# Fitting a minibinder to centromere protein S

A phenylalanine projects from a helix of centromere protein S, with aliphatic side chains nearby and polar residues around the edges. This target, from Amniota, is paired here with an 89-residue minibinder of three helices.

Target sequence: MEPEGEPERERLLHTQRLKAAVHYTVGCLSQEVAEDKEIQFSKQSIAAISEITFRQCENFAKDLEMFARHGKRTIINTEDVKLLARRSNSLLRYITQKSEELALNNLEQKERKKKKSSAAKGRTTSDEQMEAGIAESEDSNMA

Starting binder sequence: MSEDEDEFEDIKRDFKKAFYAPYKLIKFAVKKKKEDSDDDGDSESILQSLHQYLEAAVISIFFRLSSGGVSPKEIEDRIVEFFLRLFDS

Here is the predicted structure of the unmutated complex.
């Protein structure tokens, strides 16, 4: 038993800092939600939420480290995170869609500035009206 | 206030949604007024739903914080900093 190992001591301190940060933050958020929704939660419920969140953070960080090690890498990437989401099709779809949305937004921003913002008003070099239909799928927030 | 704060606010908003969804489920269950003794008999089902929403929220945080590649030690630091920053702001 070697308690003097610097990596083990640092990991213990990290774990306690994470636990404290999660418990404190979840407590604050639960209070905000309880006020906003006019409901009250027992201290037991708040503690359970905090413990679940902390355990998930700890377990996922360990899983990601193991995924990177198994791949002979020292870097965690988003593909490793997708492995965490593999049991939830809706979450995996959401993450994939966010990644594509980010890339598409960059392309559309350039395309839109070329096509529509070249609008000297009413005189498009070619008659392209179908691009308006693409913008209404989910991009209602104007990003 | 730059892109860094916009990214943090996006992650914060997604995490708060994870808390709102379970509370909606609890509110809906109470409204059904299954029993006048509003006890936690259904708390097992609610906890499972909470687990799923929190899992999705936490994985989404890891996804955003691992953008661009990050070492295992760095992701642990970023998670702690995220929760500390969320409390500060």
């Amino acid at each position: 038993m070697e308690p003097e190992g610097e990596p083990e001591r640092e990991r213990l301190l990290h774990t306690q800092r994470l636990k404290a940060a999660v418990h404190y933050t979840v407590g604050c958020l639960s209070q905000e939600v309880a006020e906003d929704k006019e409901i009250q939660f027992s201290k037991q419920s708040i503690a359970a939420i905090s413990e679940i969140t902390f355990r998930q953070c700890e377990n996922f960080a360990k899983d990601l480290e193991m995924f990177a090690r198994h791949g002979k890498r020292t870097i965690i990437n988003t593909e490793d995170v997708k492995l965490l989401a593999r049991r939830s099709n809706s979450l995996l779809r959401y993450i994939t869609q966010k990644s594509e949305e980010l890339a598409l937004n960059n392309l559309e921003q350039k395309e839109r500035k070329k096509k529509k913002s070249s609008a000297a008003k009413g005189r498009t070099t070619s008659d392209e009206q179908m691009e308006a239909g693409i913008a209404e799928s989910e991009d209602s927030n104007m990003a | 206030m730059s892109e860094d704060e916009d990214e943090f606010e996006d992650i914060k908003r997604d995490f708060k949604k994870a808390f709102y969804a379970p509370y909606k489920l609890i509110k809906f269950a109470v409204k059904k007024k299954k029993e006048d003794s509003d006890d936690d008999g259904d708390s097992e089902s609610i906890l499972q739903s909470l687990h799923q929403y929190l899992e999705a929220a936490v994985i989404s945080i890891f996804f955003r914080l691992s953008s661009g590649g990050v070492s295992p030690k760095e992701i642990e630091d970023r998670i702690v900093e995220f929760f500390l920053r969320l409390f500060d702001s």

All structures and binding effects described here come from prediction rather than experiment. Each round makes substitutions in the best design so far and is judged against it. Because they come in groups, an outcome belongs to the whole group.

## The flanks and the surface around target Phe60

Round 1 combines Y23H and P72A, which are predicted to be tolerated, with no clear gain. In the binder's first helix, His23 rests against target Ile39 as tyrosine did. In the third, Ala72 stays beside target Glu65 but loses proline's contact with target Ile76. The starting design is retained.

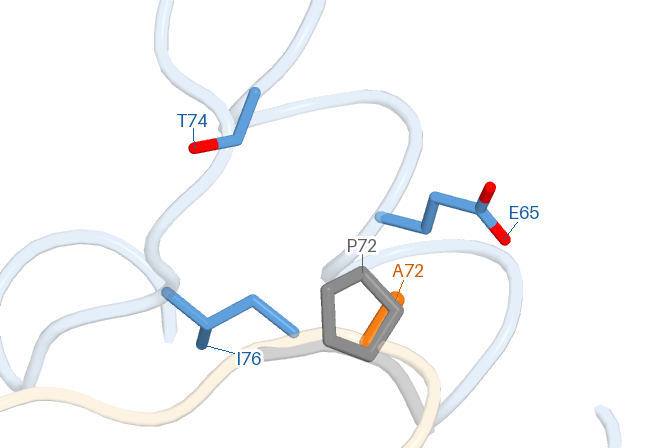
P72A beside target Glu65, Thr74 and Ile76, with the old side chain gray, the new one orange and target residues blue. In every panel, a dashed line is a polar contact in that particular model; the text follows the consensus of the predictions, so the two can differ.

With I59F and F63L in round 2, predicted affinity is about the same. Both lie in the binder's second helix. Phe59 leaves target Phe60 and Leu84 for Val81 and Ile95, while the smaller Leu63 withdraws from target Ile95 and Ser99. One hydrophobic side chain may be filling space the other vacates. Neither is kept.

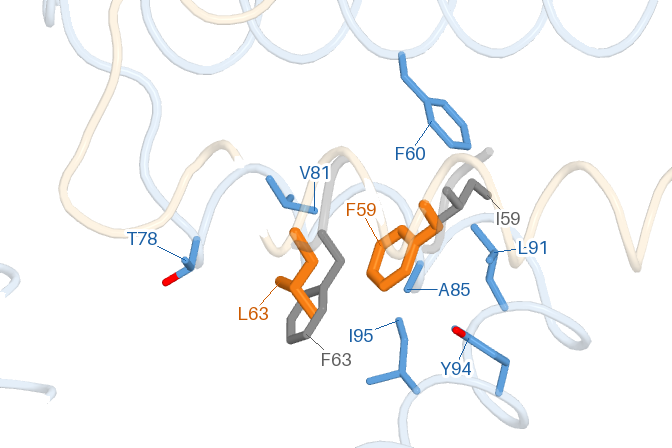
I59F and F63L among target Phe60, Thr78, Val81, Ala85, Leu91 and Ile95.

Round 3 tries E76D and F83L in the third helix, and computed binding holds level. The shorter Asp76 gives up a salt bridge to target Arg11 but also escapes the like charge of target Glu65, effects that may cancel. Leu83 still covers target Ala21, Val22 and Thr25, though it loses Cys57. The pair is set aside.

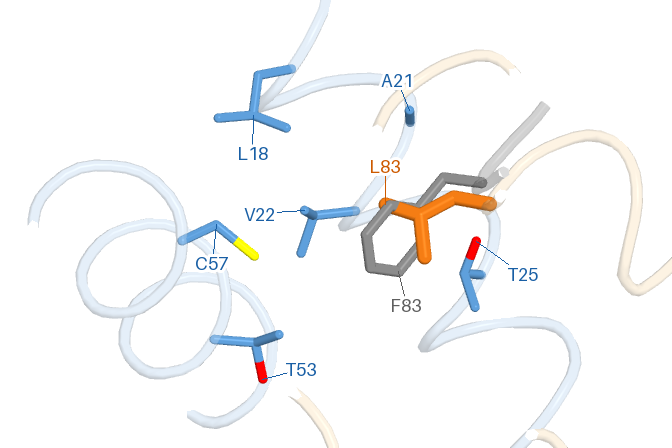
F83L near target Ala21, Val22, Thr25 and Cys57.

In round 4, S66I and L84I are disfavored by the calculation. Binder Ser66, in the second helix, only grazes the target, whereas isoleucine presses against target Ile76, Asn77 and Val81. Binder Ile84 loosens leucine's hold on target Ala21. Added contact evidently guarantees nothing, and the starting design stays.

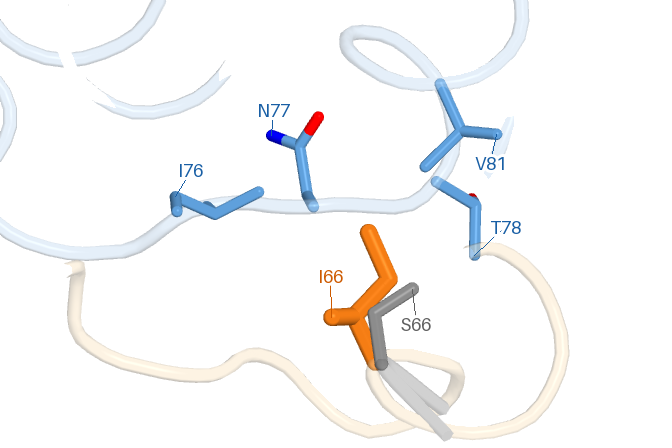
S66I facing target Ile76, Asn77, Thr78 and Val81.

Round 5 introduces F62H and F63Y, a pair predicted to be severely damaging and so discarded. Binder Phe62 had lain against target Cys57, Phe60, Ala61 and Leu64, and Phe63 against target Thr78, Val81, Ile95 and Ser99. The variant cannot be placed reliably on the target. Burying polar ring nitrogens or a hydroxyl without hydrogen-bond partners is a plausible cost.

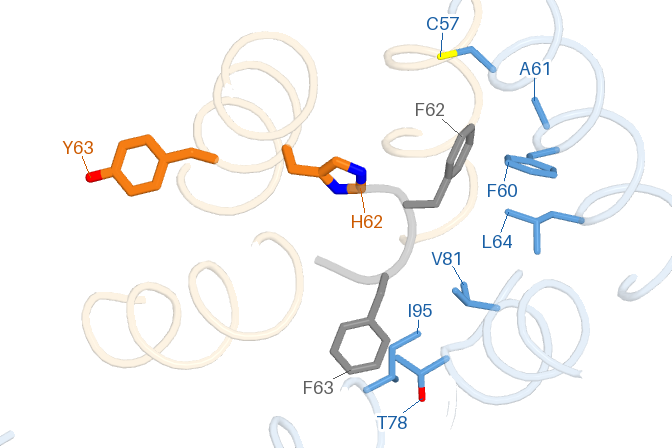
F62H and F63Y laid onto the earlier design's pose, near target Phe60, Leu64, Val81 and Ile95.

## Along the target's helices

E3I, D77L and F87P, the substitutions of round 6, are expected to enhance affinity. Near the binder's C terminus, Pro87 preserves phenylalanine's contacts with target Tyr24 and Cys28 and adds Thr25, suggesting that a compact ring suits this surface. Leu77 forfeits a hydrogen bond to target His14, and position 3 has no lasting target contact before or after. The contacts only partly explain the gain, but all three substitutions carry forward.

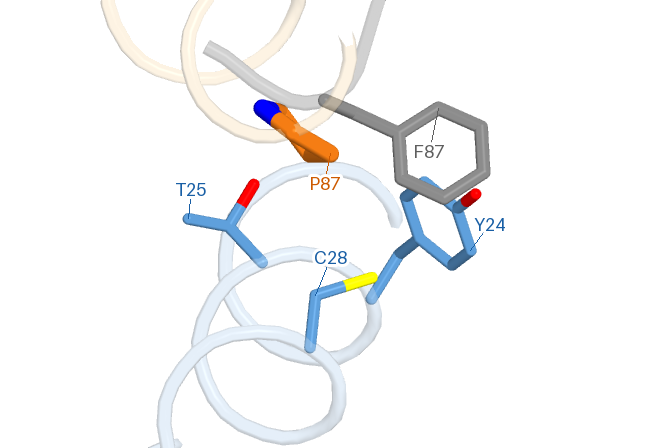
F87P against target Tyr24, Thr25 and Cys28.

Round 7 pairs L54I with R64L in the second helix and leaves predicted affinity essentially unchanged. Ile54 adds target Thr53 to leucine's contacts with Ile49 and Ile52. Leu64 removes a positive charge near target Lys98 but finds no partner of its own. Neither apparent benefit registers, so the round 6 design remains.

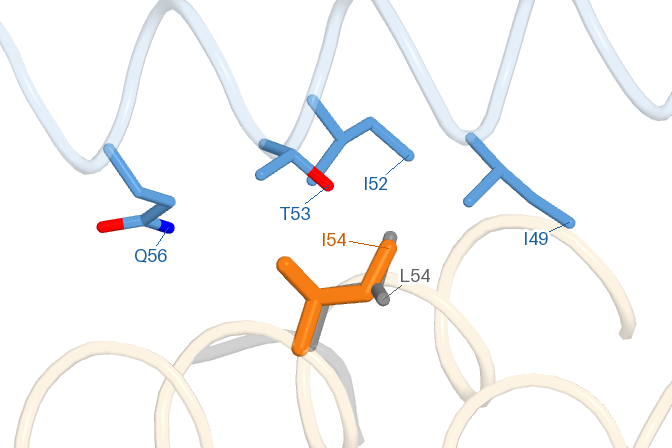
L54I beside target Ile49, Ile52, Thr53 and Gln56.

Computed binding goes up in round 8 with F19Y and I59L. Binder Tyr19, in the first helix, keeps target Leu29 and trades other hydrophobic contacts for a hydrogen bond to target Ser30. Binder Leu59 holds target Phe60, Leu84 and Ile95 while exchanging Leu91 for Val81. Leucine branches farther from the backbone than isoleucine and may fit this hollow more easily. This becomes the best design so far.

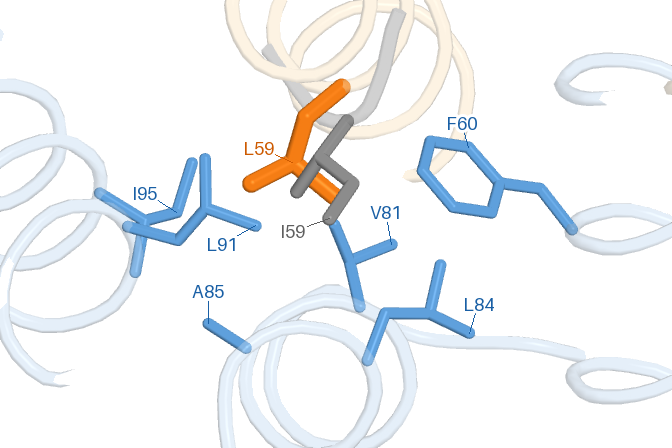
I59L among target Phe60, Val81, Leu84, Leu91 and Ile95.

## The loop around target Ile75

For round 9, S71D and R85Q give a much lower predicted affinity and are dropped. Binder Ser71 sits in a loop that brushes target Thr74, Ile75 and Ile76, while binder Arg85 has no consistent partner. No dependable complex emerges for the variant, and those sparse contacts do not explain so large a loss.

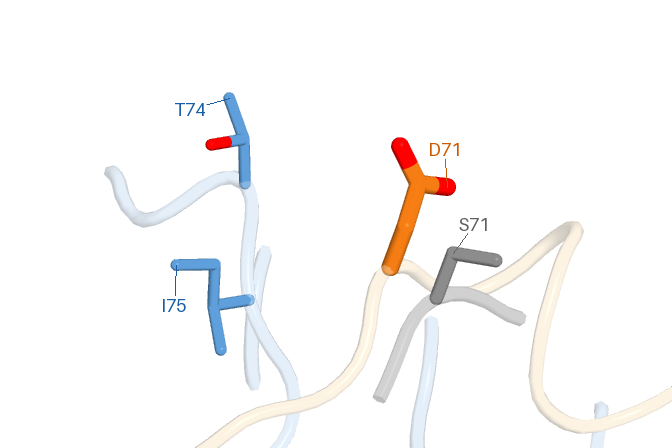
S71D near target Thr74 and Ile75.

Round 10 makes S71K and K73R, which are expected to reduce affinity. Binder Lys71 now leans on target Ile75, and Arg73 loses lysine's faint contact with target Glu10. Variants with either charge at position 71 have now fared poorly, so the loop may prefer a small neutral residue, although the accompanying substitutions could be responsible. Ser71 and Lys73 stay.

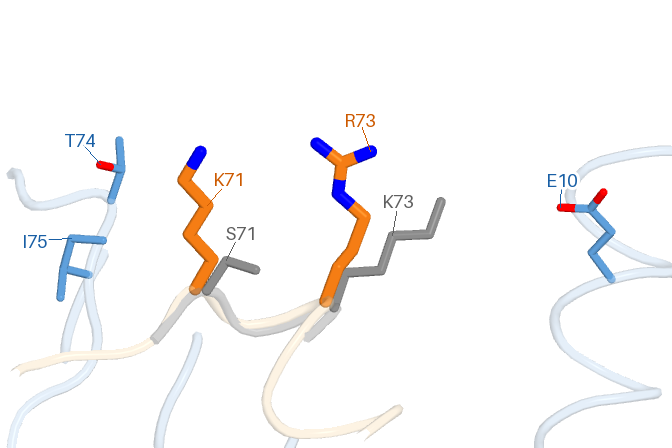
S71K and K73R with target Glu10, Thr74 and Ile75.

## The face of the binder's second helix

The calculation strongly disfavors H51M, E55N and L59I in round 11. Binder Met51 still meets target Ile52 but loses a backbone-mediated hydrogen bond to target Gln56. Asn55 loses another to the same glutamine, along with contact with target Leu91, and Ile59 shifts from target Val81 to Leu91. Since earlier designs accommodated Ile59, the losses around Gln56 are the likelier main cause. None is adopted.

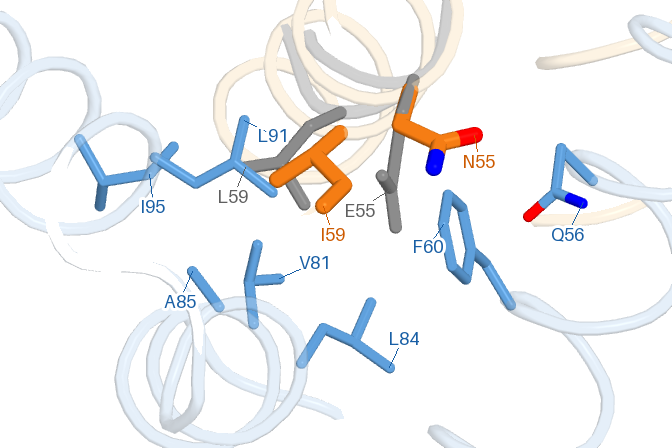
L59I and E55N near target Gln56, Phe60, Val81 and Leu91.

Round 12 brings Y20K, L59I and F63W, and computed binding goes down. Binder Lys20 stays against target Val33 but lacks tyrosine's hydrogen bond to target Glu32, and Ile59 again loses target Val81. Trp63 keeps phenylalanine's contacts and extends to target Leu102, yet that reach does not rescue the combination. The round 8 design stands.

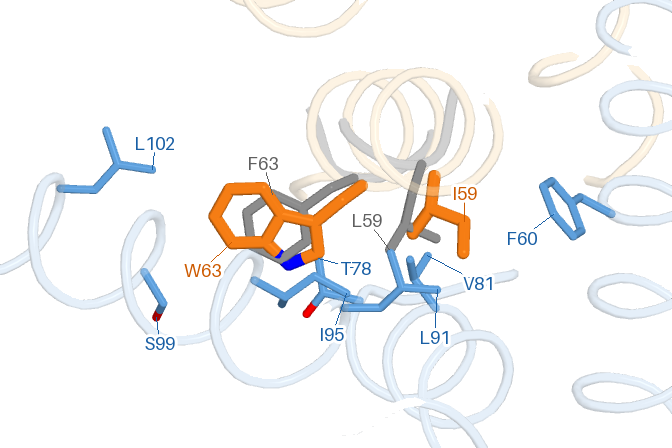
F63W and L59I among target Phe60, Val81, Ile95, Ser99 and Leu102.

In round 13, A18S and S66T are predicted to be damaging. Binder position 18 only skims target Tyr94 in either form. Thr66 abandons serine's contacts with target Asn77 and Thr78 for Ile76 and Val81. Like isoleucine in round 4, threonine branches next to the backbone and may crowd this spot. Both substitutions are left behind.

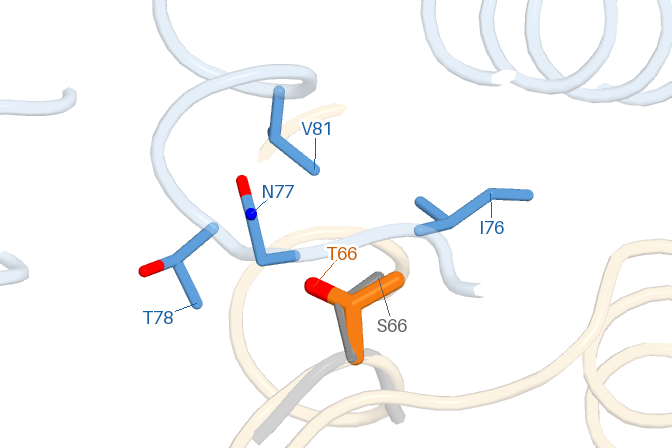
S66T facing target Ile76, Asn77, Thr78 and Val81.

Predicted affinity is lower with V30L and F62V in round 14. Binder Leu30 reaches target Ser45, where valine had no regular contact. Val62, however, retains only target Phe60, losing Cys57, Ala61 and Leu64. Together with round 5, this suggests that position 62 needs both size and nonpolar character. The variant is not kept.

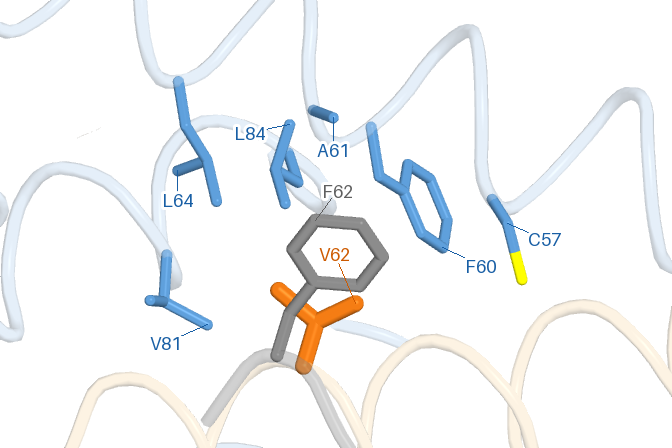
F62V beside target Cys57, Phe60, Ala61 and Leu64.

Round 15 tests L54F and I79V, which are predicted to be tolerated without improving the design. Binder Phe54 touches target Ile49 but loses Ile52, and the shorter Val79 draws back from target Cys57. Position 54 thus seems to accept several hydrophobic shapes. The best design so far is unchanged.

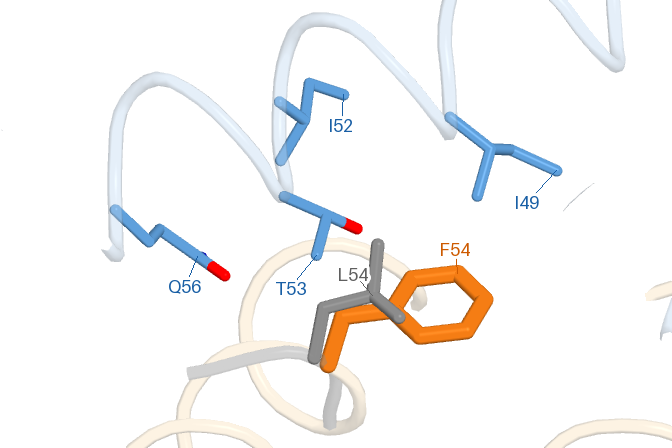
L54F near target Ile49, Ile52, Thr53 and Gln56.

With Y19N and V58G in round 16, computed binding goes down sharply. Binder Tyr19 had engaged target Leu29 and Ser30, and Val58 had nestled against target Gln56, Cys57 and Phe60. The variant has no trustworthy modelled position on the target. Both substitutions strip away nonpolar surface, and glycine may also destabilize the helix. They are discarded.

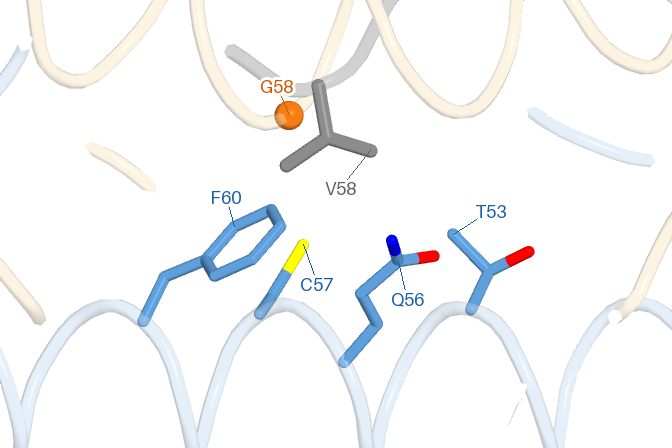
V58G with target Thr53, Gln56, Cys57 and Phe60.

## The patch between target His14 and Glu65

P72A and E76K, in round 17, are predicted to be advantageous and are kept. Binder Glu76 had bridged to target Arg11 while sitting close to the like-charged target Glu65. Lys76 forms a salt bridge with Glu65 instead and stays against target His14 and Ala61. Ala72 again loses target Ile76. P72A brought no gain alongside Y23H in round 1, so the charge reversal is the likelier contributor, though it is never tested alone.

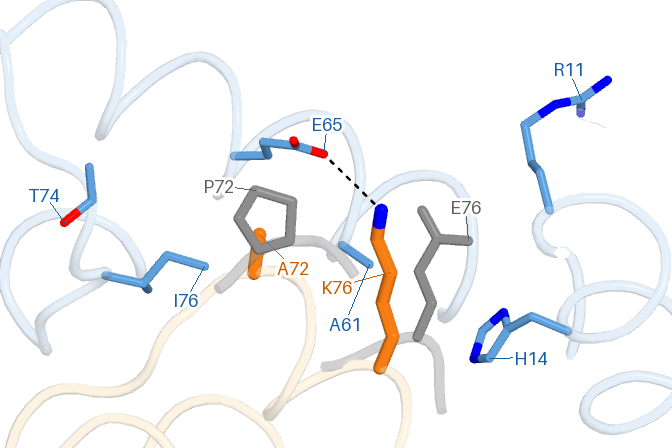
E76K and P72A among target Arg11, His14, Ala61, Glu65 and Ile76.

## What the target asks of a binder

The round 17 design is the best overall, with a confidently modelled interface and a predicted affinity far higher than the start's. It carries E3I, F19Y, I59L, P72A, E76K, D77L and F87P.

Final binder sequence: MSIDEDEFEDIKRDFKKAYYAPYKLIKFAVKKKKEDSDDDGDSESILQSLHQYLEAAVLSIFFRLSSGGVSAKEIKLRIVEFFLRLPDS

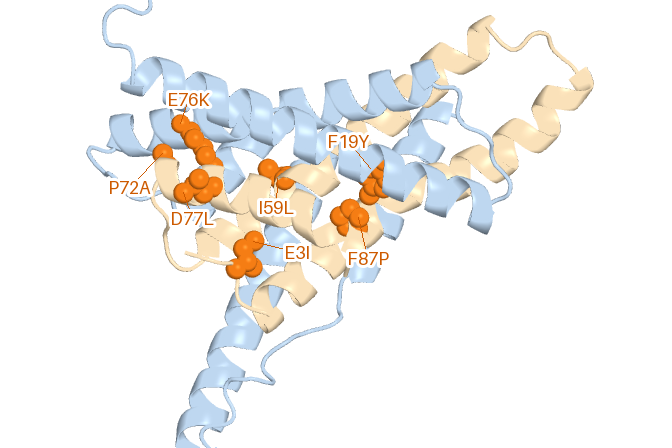
The final complex, with the target pale blue, the binder pale orange and side chains that differ from the start as orange spheres.

The predictions favor a hydrophobic second helix wrapped around target Phe60. Binder Val58, Leu59 and Phe62 meet that ring, while Phe63 spreads toward target Val81 and Ile95. Beside them, binder His51 and Glu55 maintain hydrogen bonds with target Gln56, and small serine appears to suit position 66.

On the flanks, the calculation favors designs with an aromatic residue at binder position 19 against target Leu29, proline at 87 over target Tyr24 and Cys28, and lysine at 76 opposite target Glu65. Tyr19's hydrogen bond to target Ser30 is absent from the final model, so it seems dispensable. Binder positions 54, 79 and 83 tolerate the hydrophobic alternatives tried.

The predictions argue against shrinking binder position 58 or 62, making the rings at 62 and 63 polar, losing the bonds to target Gln56, branching the side chain at 66 and charging position 71. Each caution rests on substitutions made in combination, and whether any of these designs really binds remains unknown.